The target is a DUF4267 domain-containing protein from Actinomycetes.

Target sequence: MATAPASNRPVSVYLLAGIRLVNGAAGLLAPDLLIRRFDPDRDPPSPAAIYAFRLFGIRTILLGLDLLTHSGERLRDDLRDGILIHGSDTATAATLGMHGHVPPRTAVMTTLISAVNTALSVSATASLANSSEDERT

Starting minibinder sequence: MSIEELEALEAEIEAKLDEVFRKGRFYNMVLQVTGFHLFANGYDNPGPLNKLAYKLYLKYFKLDVGAKVEEFKLTVRLGKVEAEIARLRS

Co-folded model of the target and the binder:
Amino acid sequence: MATAPASNRPVSVYLLAGIRLVNGAAGLLAPDLLIRRFDPDRDPPSPAAIYAFRLFGIRTILLGLDLLTHSGERLRDDLRDGILIHGSDTATAATLGMHGHVPPRTAVMTTLISAVNTALSVSATASLANSSEDERT
Amino acid sequence: MSIEELEALEAEIEAKLDEVFRKGRFYNMVLQVTGFHLFANGYDNPGPLNKLAYKLYLKYFKLDVGAKVEEFKLTVRLGKVEAEIARLRS
């Protein structure tokens, strides 16, 4: 008697969820570490920045949990939304870096992280589409 | 309850889940836009646009959390209904 898992999520879904949870926890529990990468000349960080990063952190944790708790079409919609969210974040970080609005190192790191998240979202969407087609045939 | 009544309830709960999920997607997009504004404009910029962005973010954050709580409640109810259907069919 073995209980079969309800579904096997692609590795890319678990990776994306993990990155969201780690980044979210960092924003919630250690906002000053993240703020220093965007505004290294301000020490200590302003209360407003700390407040904003904690709010972003909680939201990002919730987005990570969505990938672990949703299934079927809702999970697929989460991943499609992730392509848009992380893709726009990639474009924004690259643009702000090119215009000198954030430190160059931070712009590169943020662009790379959001690009990885975009790639994971695309990969996961494709993997779920293939799995759905296999079950139909 | 009969299997037909349970299947009708299952469909009703799924419809409510779809509605709550789609509302949550909208709330989440508002969070993305307002969060982007705060990121690009500067988190501690005291201007009125930042003040508005924080206000909207908090409003829709509360709505998004409420939608997730409702989603959880409906998911639990759905699981109970599906288990009862499975039990009656076994």

Every structure and binding effect described here was predicted by computer, not measured.

The first candidate, L38K/E71I, was predicted to strongly disfavor complex formation relative to the template (the best design so far, here the starting one). Binder Leu38 had rested against target Phe56, and binder Glu71 had hydrogen-bonded to target His70. The candidate could not be placed reliably on the target. A charge beside an aromatic ring and a lost polar contact were both plausible causes, but the mutations came together, so neither could be singled out.

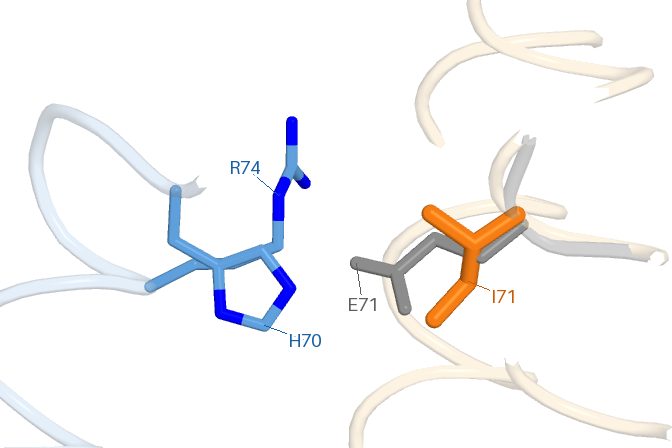
E71I laid onto the template's pose, with the old side chain in gray, the new one in orange, and target His70 and Arg74 in blue. Dashes in these pictures mark polar contacts in a single prediction; the text goes by what most predictions agree on, which may be fewer bonds.

The thing to know about R25L is that it greatly weakened the predicted interaction. Arg25, on the binder's first helix, had formed salt bridges with target Asp77 and Asp81. Leucine is shorter and offers these carboxylates neither charge nor hydrogen bonds, which probably explains why no dependable binding pose emerged.

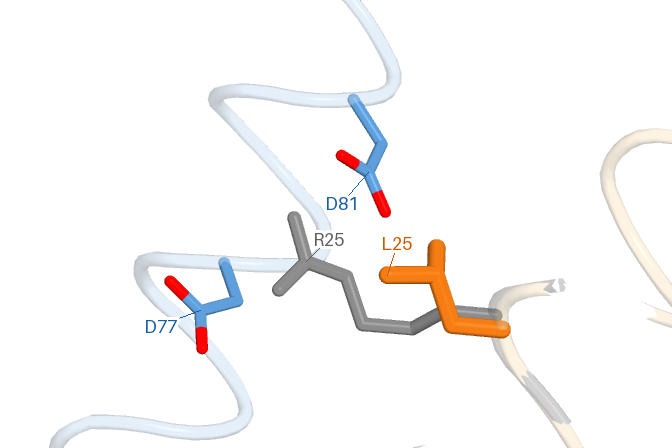
R25L laid onto the template's pose, beside target Asp77 and Asp81.

Given Y54D, the candidate was expected to fall far short of the template in binding. On the binder's second helix, Tyr54 had hydrogen-bonded to the backbone of target Ala48 while lying against target Tyr51 and Ala52. With aspartate there, the complex became uncertain. A small, charged side chain was likely a poor substitute on this largely nonpolar patch.

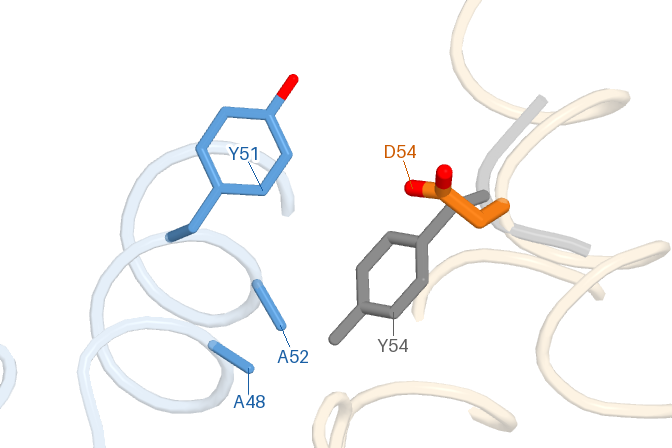
Y54D overlaid on the template's pose, with target Ala48, Tyr51 and Ala52.

Relative to the template, L58V/E70I/R89K seemed to favor complex formation in the model. Binder Leu58 had touched target Tyr51 and Leu55, whereas the smaller valine reached only Tyr51. Binder positions 70 and 89, also on the second helix, had no lasting target contact before or after.

Elsewhere, binder Gln32 and Tyr57 gained hydrogen bonds to the target backbone at Ile85 and Ala52, respectively, while binder Tyr43 and Tyr57 lost their packing against target Phe56. The binder may have settled a little differently, though no single mutation could take the credit. This candidate became the template.

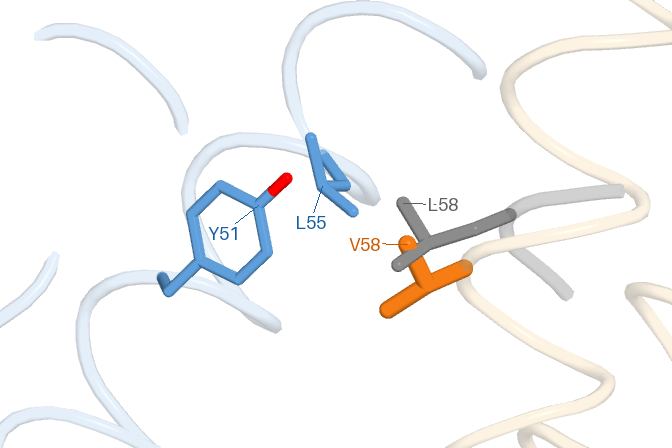
L58V beside target Tyr51 and Leu55.

R25I sharply weakened the modelled interaction. Isoleucine replaced the binder arginine that paired with target Asp77 and Asp81, and no trustworthy pose remained. As with leucine, hydrocarbon bulk apparently could not stand in for a positive charge.

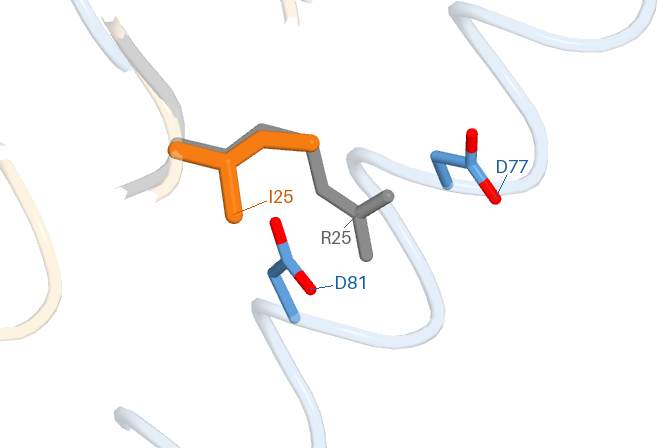
R25I laid onto the template's pose, next to target Asp77 and Asp81.

With R25Y/A40S, binding was expected to fall well below the template's. Binder Ala40 had only grazed target Leu96, whereas binder Arg25 had held the salt bridges to the target's aspartates. The candidate's placement was too uncertain to read new contacts from. Tyrosine can donate a hydrogen bond but has no positive charge, so the earlier results made R25Y the likelier cause, without clearing A40S.

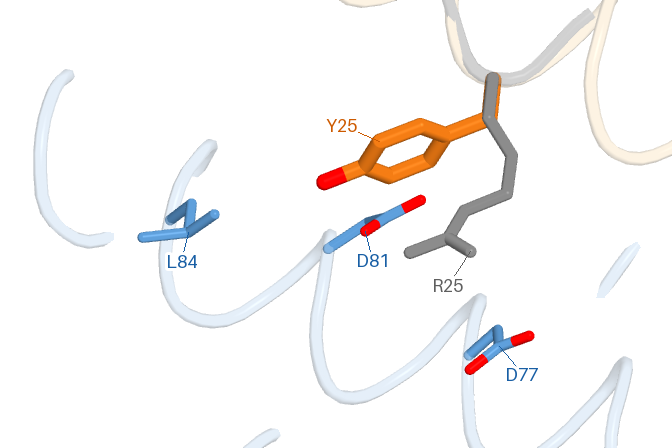
R25Y overlaid on the template's pose, with target Asp77, Asp81 and Leu84.

Compared with the template, F36Q was predicted to favor complex formation. Phe36, on the binder's first helix, had leaned on target Thr92. Glutamine instead hydrogen-bonded to the side chains of target Ser88, Asp89 and Thr92, and to the backbone of Ser88. An amide both donates and accepts hydrogen bonds, so it probably suited these hydroxyl and carboxylate groups better than a phenyl ring did. F36Q was carried into the template.

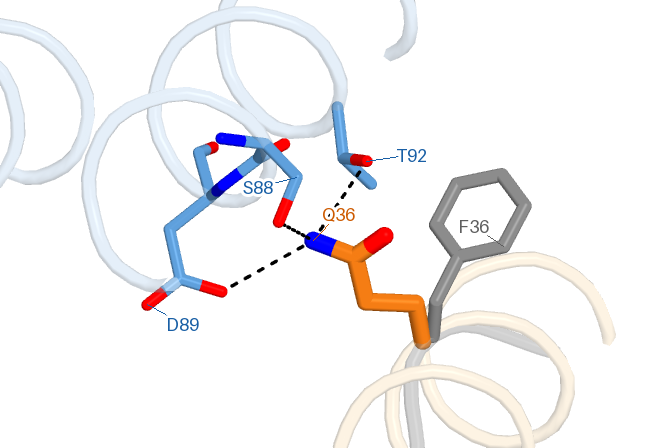
F36Q with target Ser88, Asp89 and Thr92.

The combination F21W/Q32S/Y43W greatly weakened the computed interaction. Binder Trp21 kept the old ring's contacts, reached target Asp78 and hydrogen-bonded to target Asp77, while Trp43 in the binder's loop touched the same residues as the tyrosine had. Binder Ser32 kept a hydrogen bond to target Arg59 but lacked those that glutamine had made to target Ser88, Asp89 and the Ile85 backbone.

Binder Gln36 also lost part of its bonding, and binder Glu14 lost its salt bridge to target Arg74. The thinner polar network may have outweighed the tryptophan's gains, although the mutations were not tested separately.

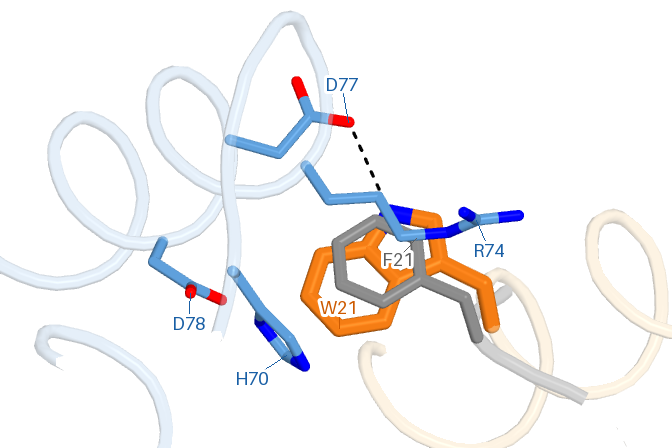
F21W among target His70, Arg74, Asp77 and Asp78.

Given F39L/E71Q, the candidate was expected to roughly equal the template, which stayed unchanged. Binder Leu39 retained contact with target Phe38 and Leu96 but not Thr92. Glutamine at binder position 71 removed a negative charge near target Asp66, yet gave up the hydrogen bond to target His70. These changes may have been small, or may have offset each other.

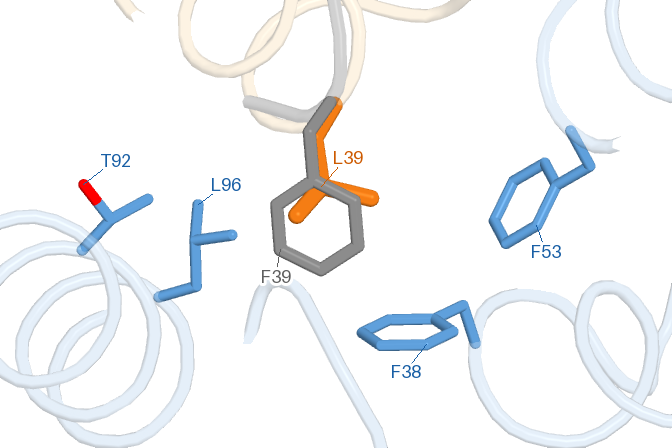
F39L with target Phe38, Phe53, Thr92 and Leu96.

Relative to the template, R25E was predicted to heavily disfavor complex formation. It reversed the binder's charge opposite target Asp77 and Asp81, presumably turning attraction into repulsion, and left no convincing pose. Since the neutral replacements had also fared badly, losing arginine's salt bridges was the simplest shared explanation.

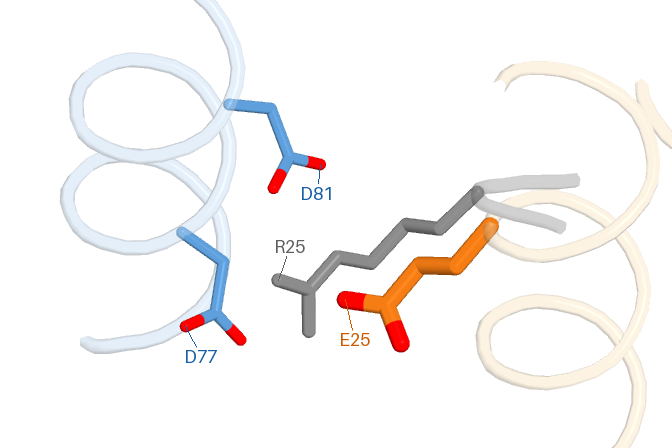
R25E laid onto the template's pose, facing target Asp77 and Asp81.

The main point about F61H/D64Y is that it strengthened the predicted interaction. On the binder's second helix, His61 preserved phenylalanine's contacts with target Leu55 and Ile58 and added a hydrogen bond to the Leu55 backbone. Binder Asp64 had scarcely reached target Arg59, but tyrosine lay against both Arg59 and target Leu62.

Binder Glu71 no longer nestled against target His70, though their hydrogen bond survived. The gain could have come from the polar ring finding a backbone partner, from the larger side chain covering more surface, or from both. The pair joined the template.

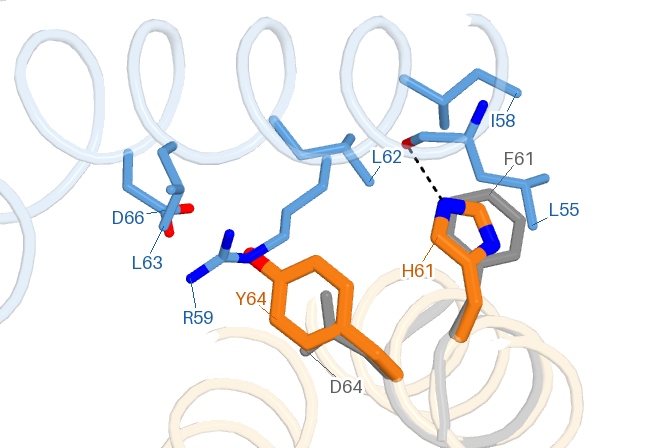
F61H/D64Y with target Leu55, Ile58, Arg59, Leu62, Leu63 and Asp66.

With L17Y/D18E, binding was expected to match the new template's. Binder Leu17 had only brushed target Arg74, while tyrosine rested against it and hydrogen-bonded to target His70. Binder Glu18 maintained the salt bridge that aspartate had made to target Arg74. The added contacts brought no clear benefit, and neither mutation was kept.

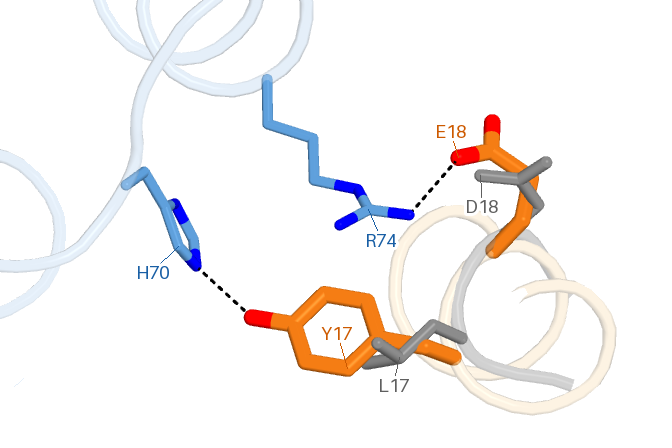
L17Y/D18E beside target His70 and Arg74.

Against the template, G35Q seemed to leave modelled complex formation unaffected. Gly35, on the binder's first helix, had no persistent target contact, and glutamine added a hydrogen bond to target Arg59. The cost of ordering a flexible side chain and stripping away its water may have cancelled that gain. The template retained glycine.

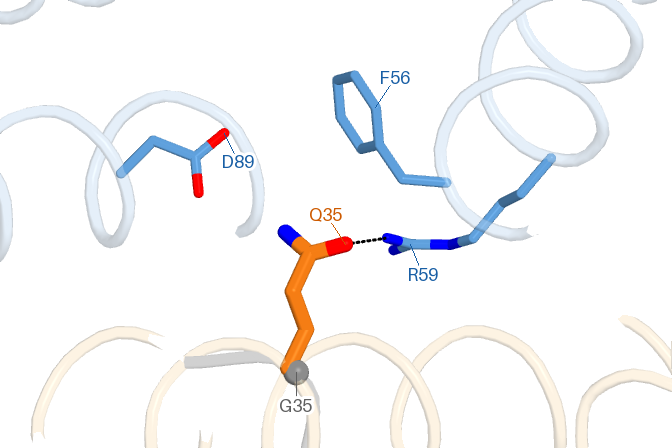
G35Q near target Phe56, Arg59 and Asp89.

F21N/L31F left the predicted interaction about where it was. Binder Phe21 had spanned target His70, Arg74 and Asp77, but asparagine held on only to Arg74. At binder position 31, phenylalanine extended leucine's contact with target Arg59 to target Leu55 and Phe56. Binder Asn28 and Tyr57 also lost some hydrogen bonding. Either gains balanced losses or neither mutation mattered much, and the pair was not adopted.

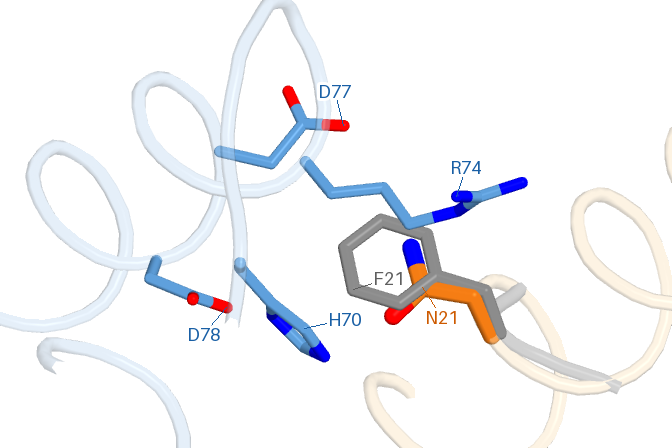
F21N with target His70, Arg74, Asp77 and Asp78.

Given E82Y, the candidate was expected to bind about as well as the template. Glu82, late in the binder's second helix, had hydrogen-bonded to the backbone of target Met1, and tyrosine found no regular partner. Chain ends are often mobile, so that bond may have been worth little. Glutamate stayed.

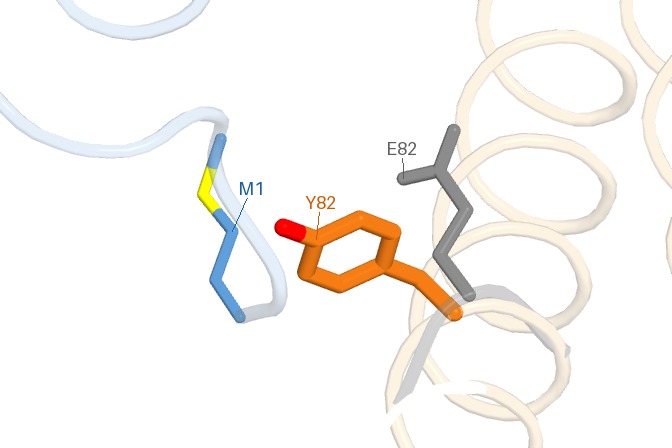
E82Y near target Met1.

Relative to the template, Y57F appeared to make little difference to computed complex formation. Without its hydroxyl, binder residue 57 lost its hydrogen bonds to the target backbone at Ala52 and Phe56, but the ring sat against target Ala52, Leu55 and Phe56. Binder Gln36 also stopped hydrogen-bonding to target Ser88. The ring alone seemed sufficient at position 57, though the template kept tyrosine.

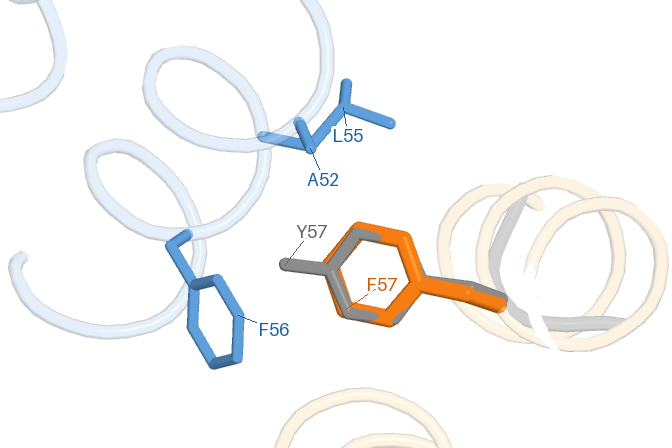
Y57F beside target Ala52, Leu55 and Phe56.

The thing to know about F21I is that it left predicted binding essentially alone. Like asparagine, isoleucine at binder position 21 touched target Arg74 and let go of target His70 and Asp77. With no second mutation to compensate, this was cleaner evidence that the aromatic ring was dispensable. The template did not change.

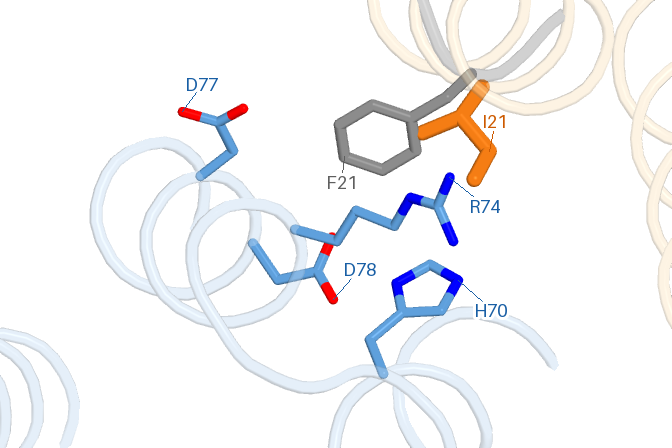
F21I among target His70, Arg74, Asp77 and Asp78.

With Q36N/E71D, the candidate was expected to be on a par with the template. The shorter amide at binder position 36 still hydrogen-bonded to the side chain of target Ser88, but no longer to its backbone or to target Asp89 and Thr92. Binder Asp71 preserved the hydrogen bond to target His70. The two shortenings were tolerated together, but were not carried forward.

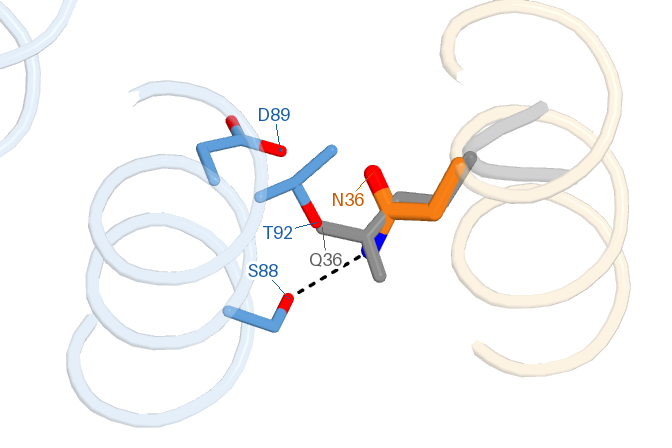
Q36N with target Ser88, Asp89 and Thr92.

Compared with the template, Q36N/S90Q seemed to leave predicted complex formation unchanged. Binder Asn36 again bonded only to target Ser88, and the binder's terminal residue 90 made no sustained contact as serine or glutamine. This suggested that having a polar amide at position 36 mattered more than glutamine's full reach. Neither mutation was kept.

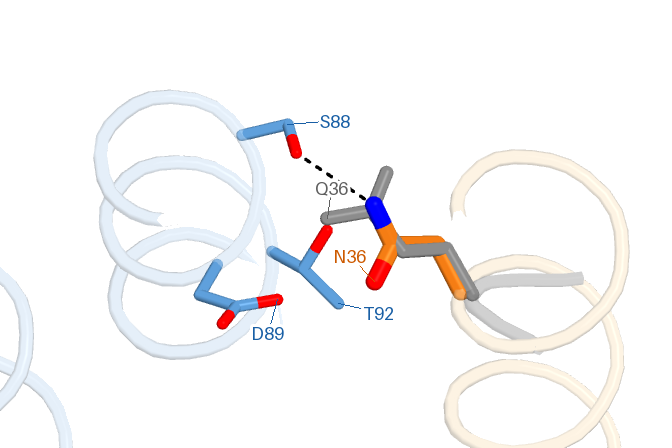
Q36N, from Q36N/S90Q, beside target Ser88, Asp89 and Thr92.

The best design overall was the template that emerged with F61H/D64Y. It carried F36Q/L58V/F61H/D64Y/E70I/R89K and was predicted to bind far better than the starting design, with a confidently modelled interface.

Final sequence: MSIEELEALEAEIEAKLDEVFRKGRFYNMVLQVTGQHLFANGYDNPGPLNKLAYKLYVKYHKLYVGAKVIEFKLTVRLGKVEAEIARLKS

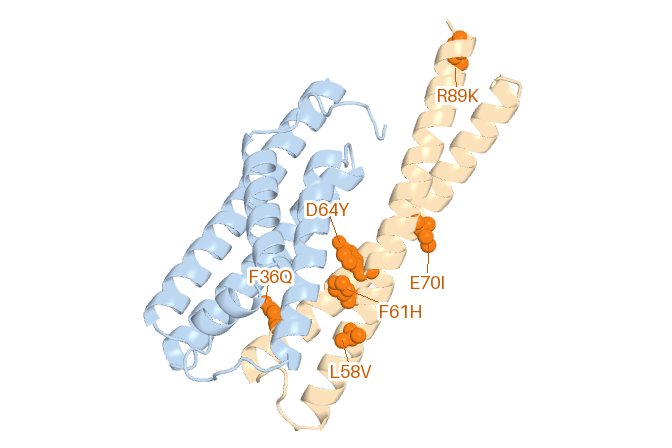
The whole final complex, with the target in pale blue, the binder in pale orange, and side chains that differ from the start as orange spheres.

For this target, the predictions most clearly favor arginine at binder position 25, opposite target Asp77 and Asp81. They also favor an amide at binder position 36, facing the polar patch around target Ser88. Binder Gln32 serves the same patch and looks worth preserving, as does hydrophobic Leu38, though each was changed only alongside other mutations. Acidic binder residues 14 and 18 pair with target Arg74 in the final model.

On the binder's second helix, the predictions favor Tyr54 near target Ala48, and His61 together with Tyr64 along the target stretch from Leu55 to Leu62. Rings that cover nonpolar surface, some also reaching backbone atoms, appear to suit this region. Binder Val58 was favored as part of a group, and binder position 57 accepted tyrosine or phenylalanine.

The changes to avoid, by these predictions, are neutral or acidic replacements for binder Arg25, aspartate at position 54, and the combinations L38K/E71I and F21W/Q32S/Y43W. Binder positions 21, 35 and 82 each tolerated a substitution on its own, and extra contacts alone were no guarantee of better predicted binding.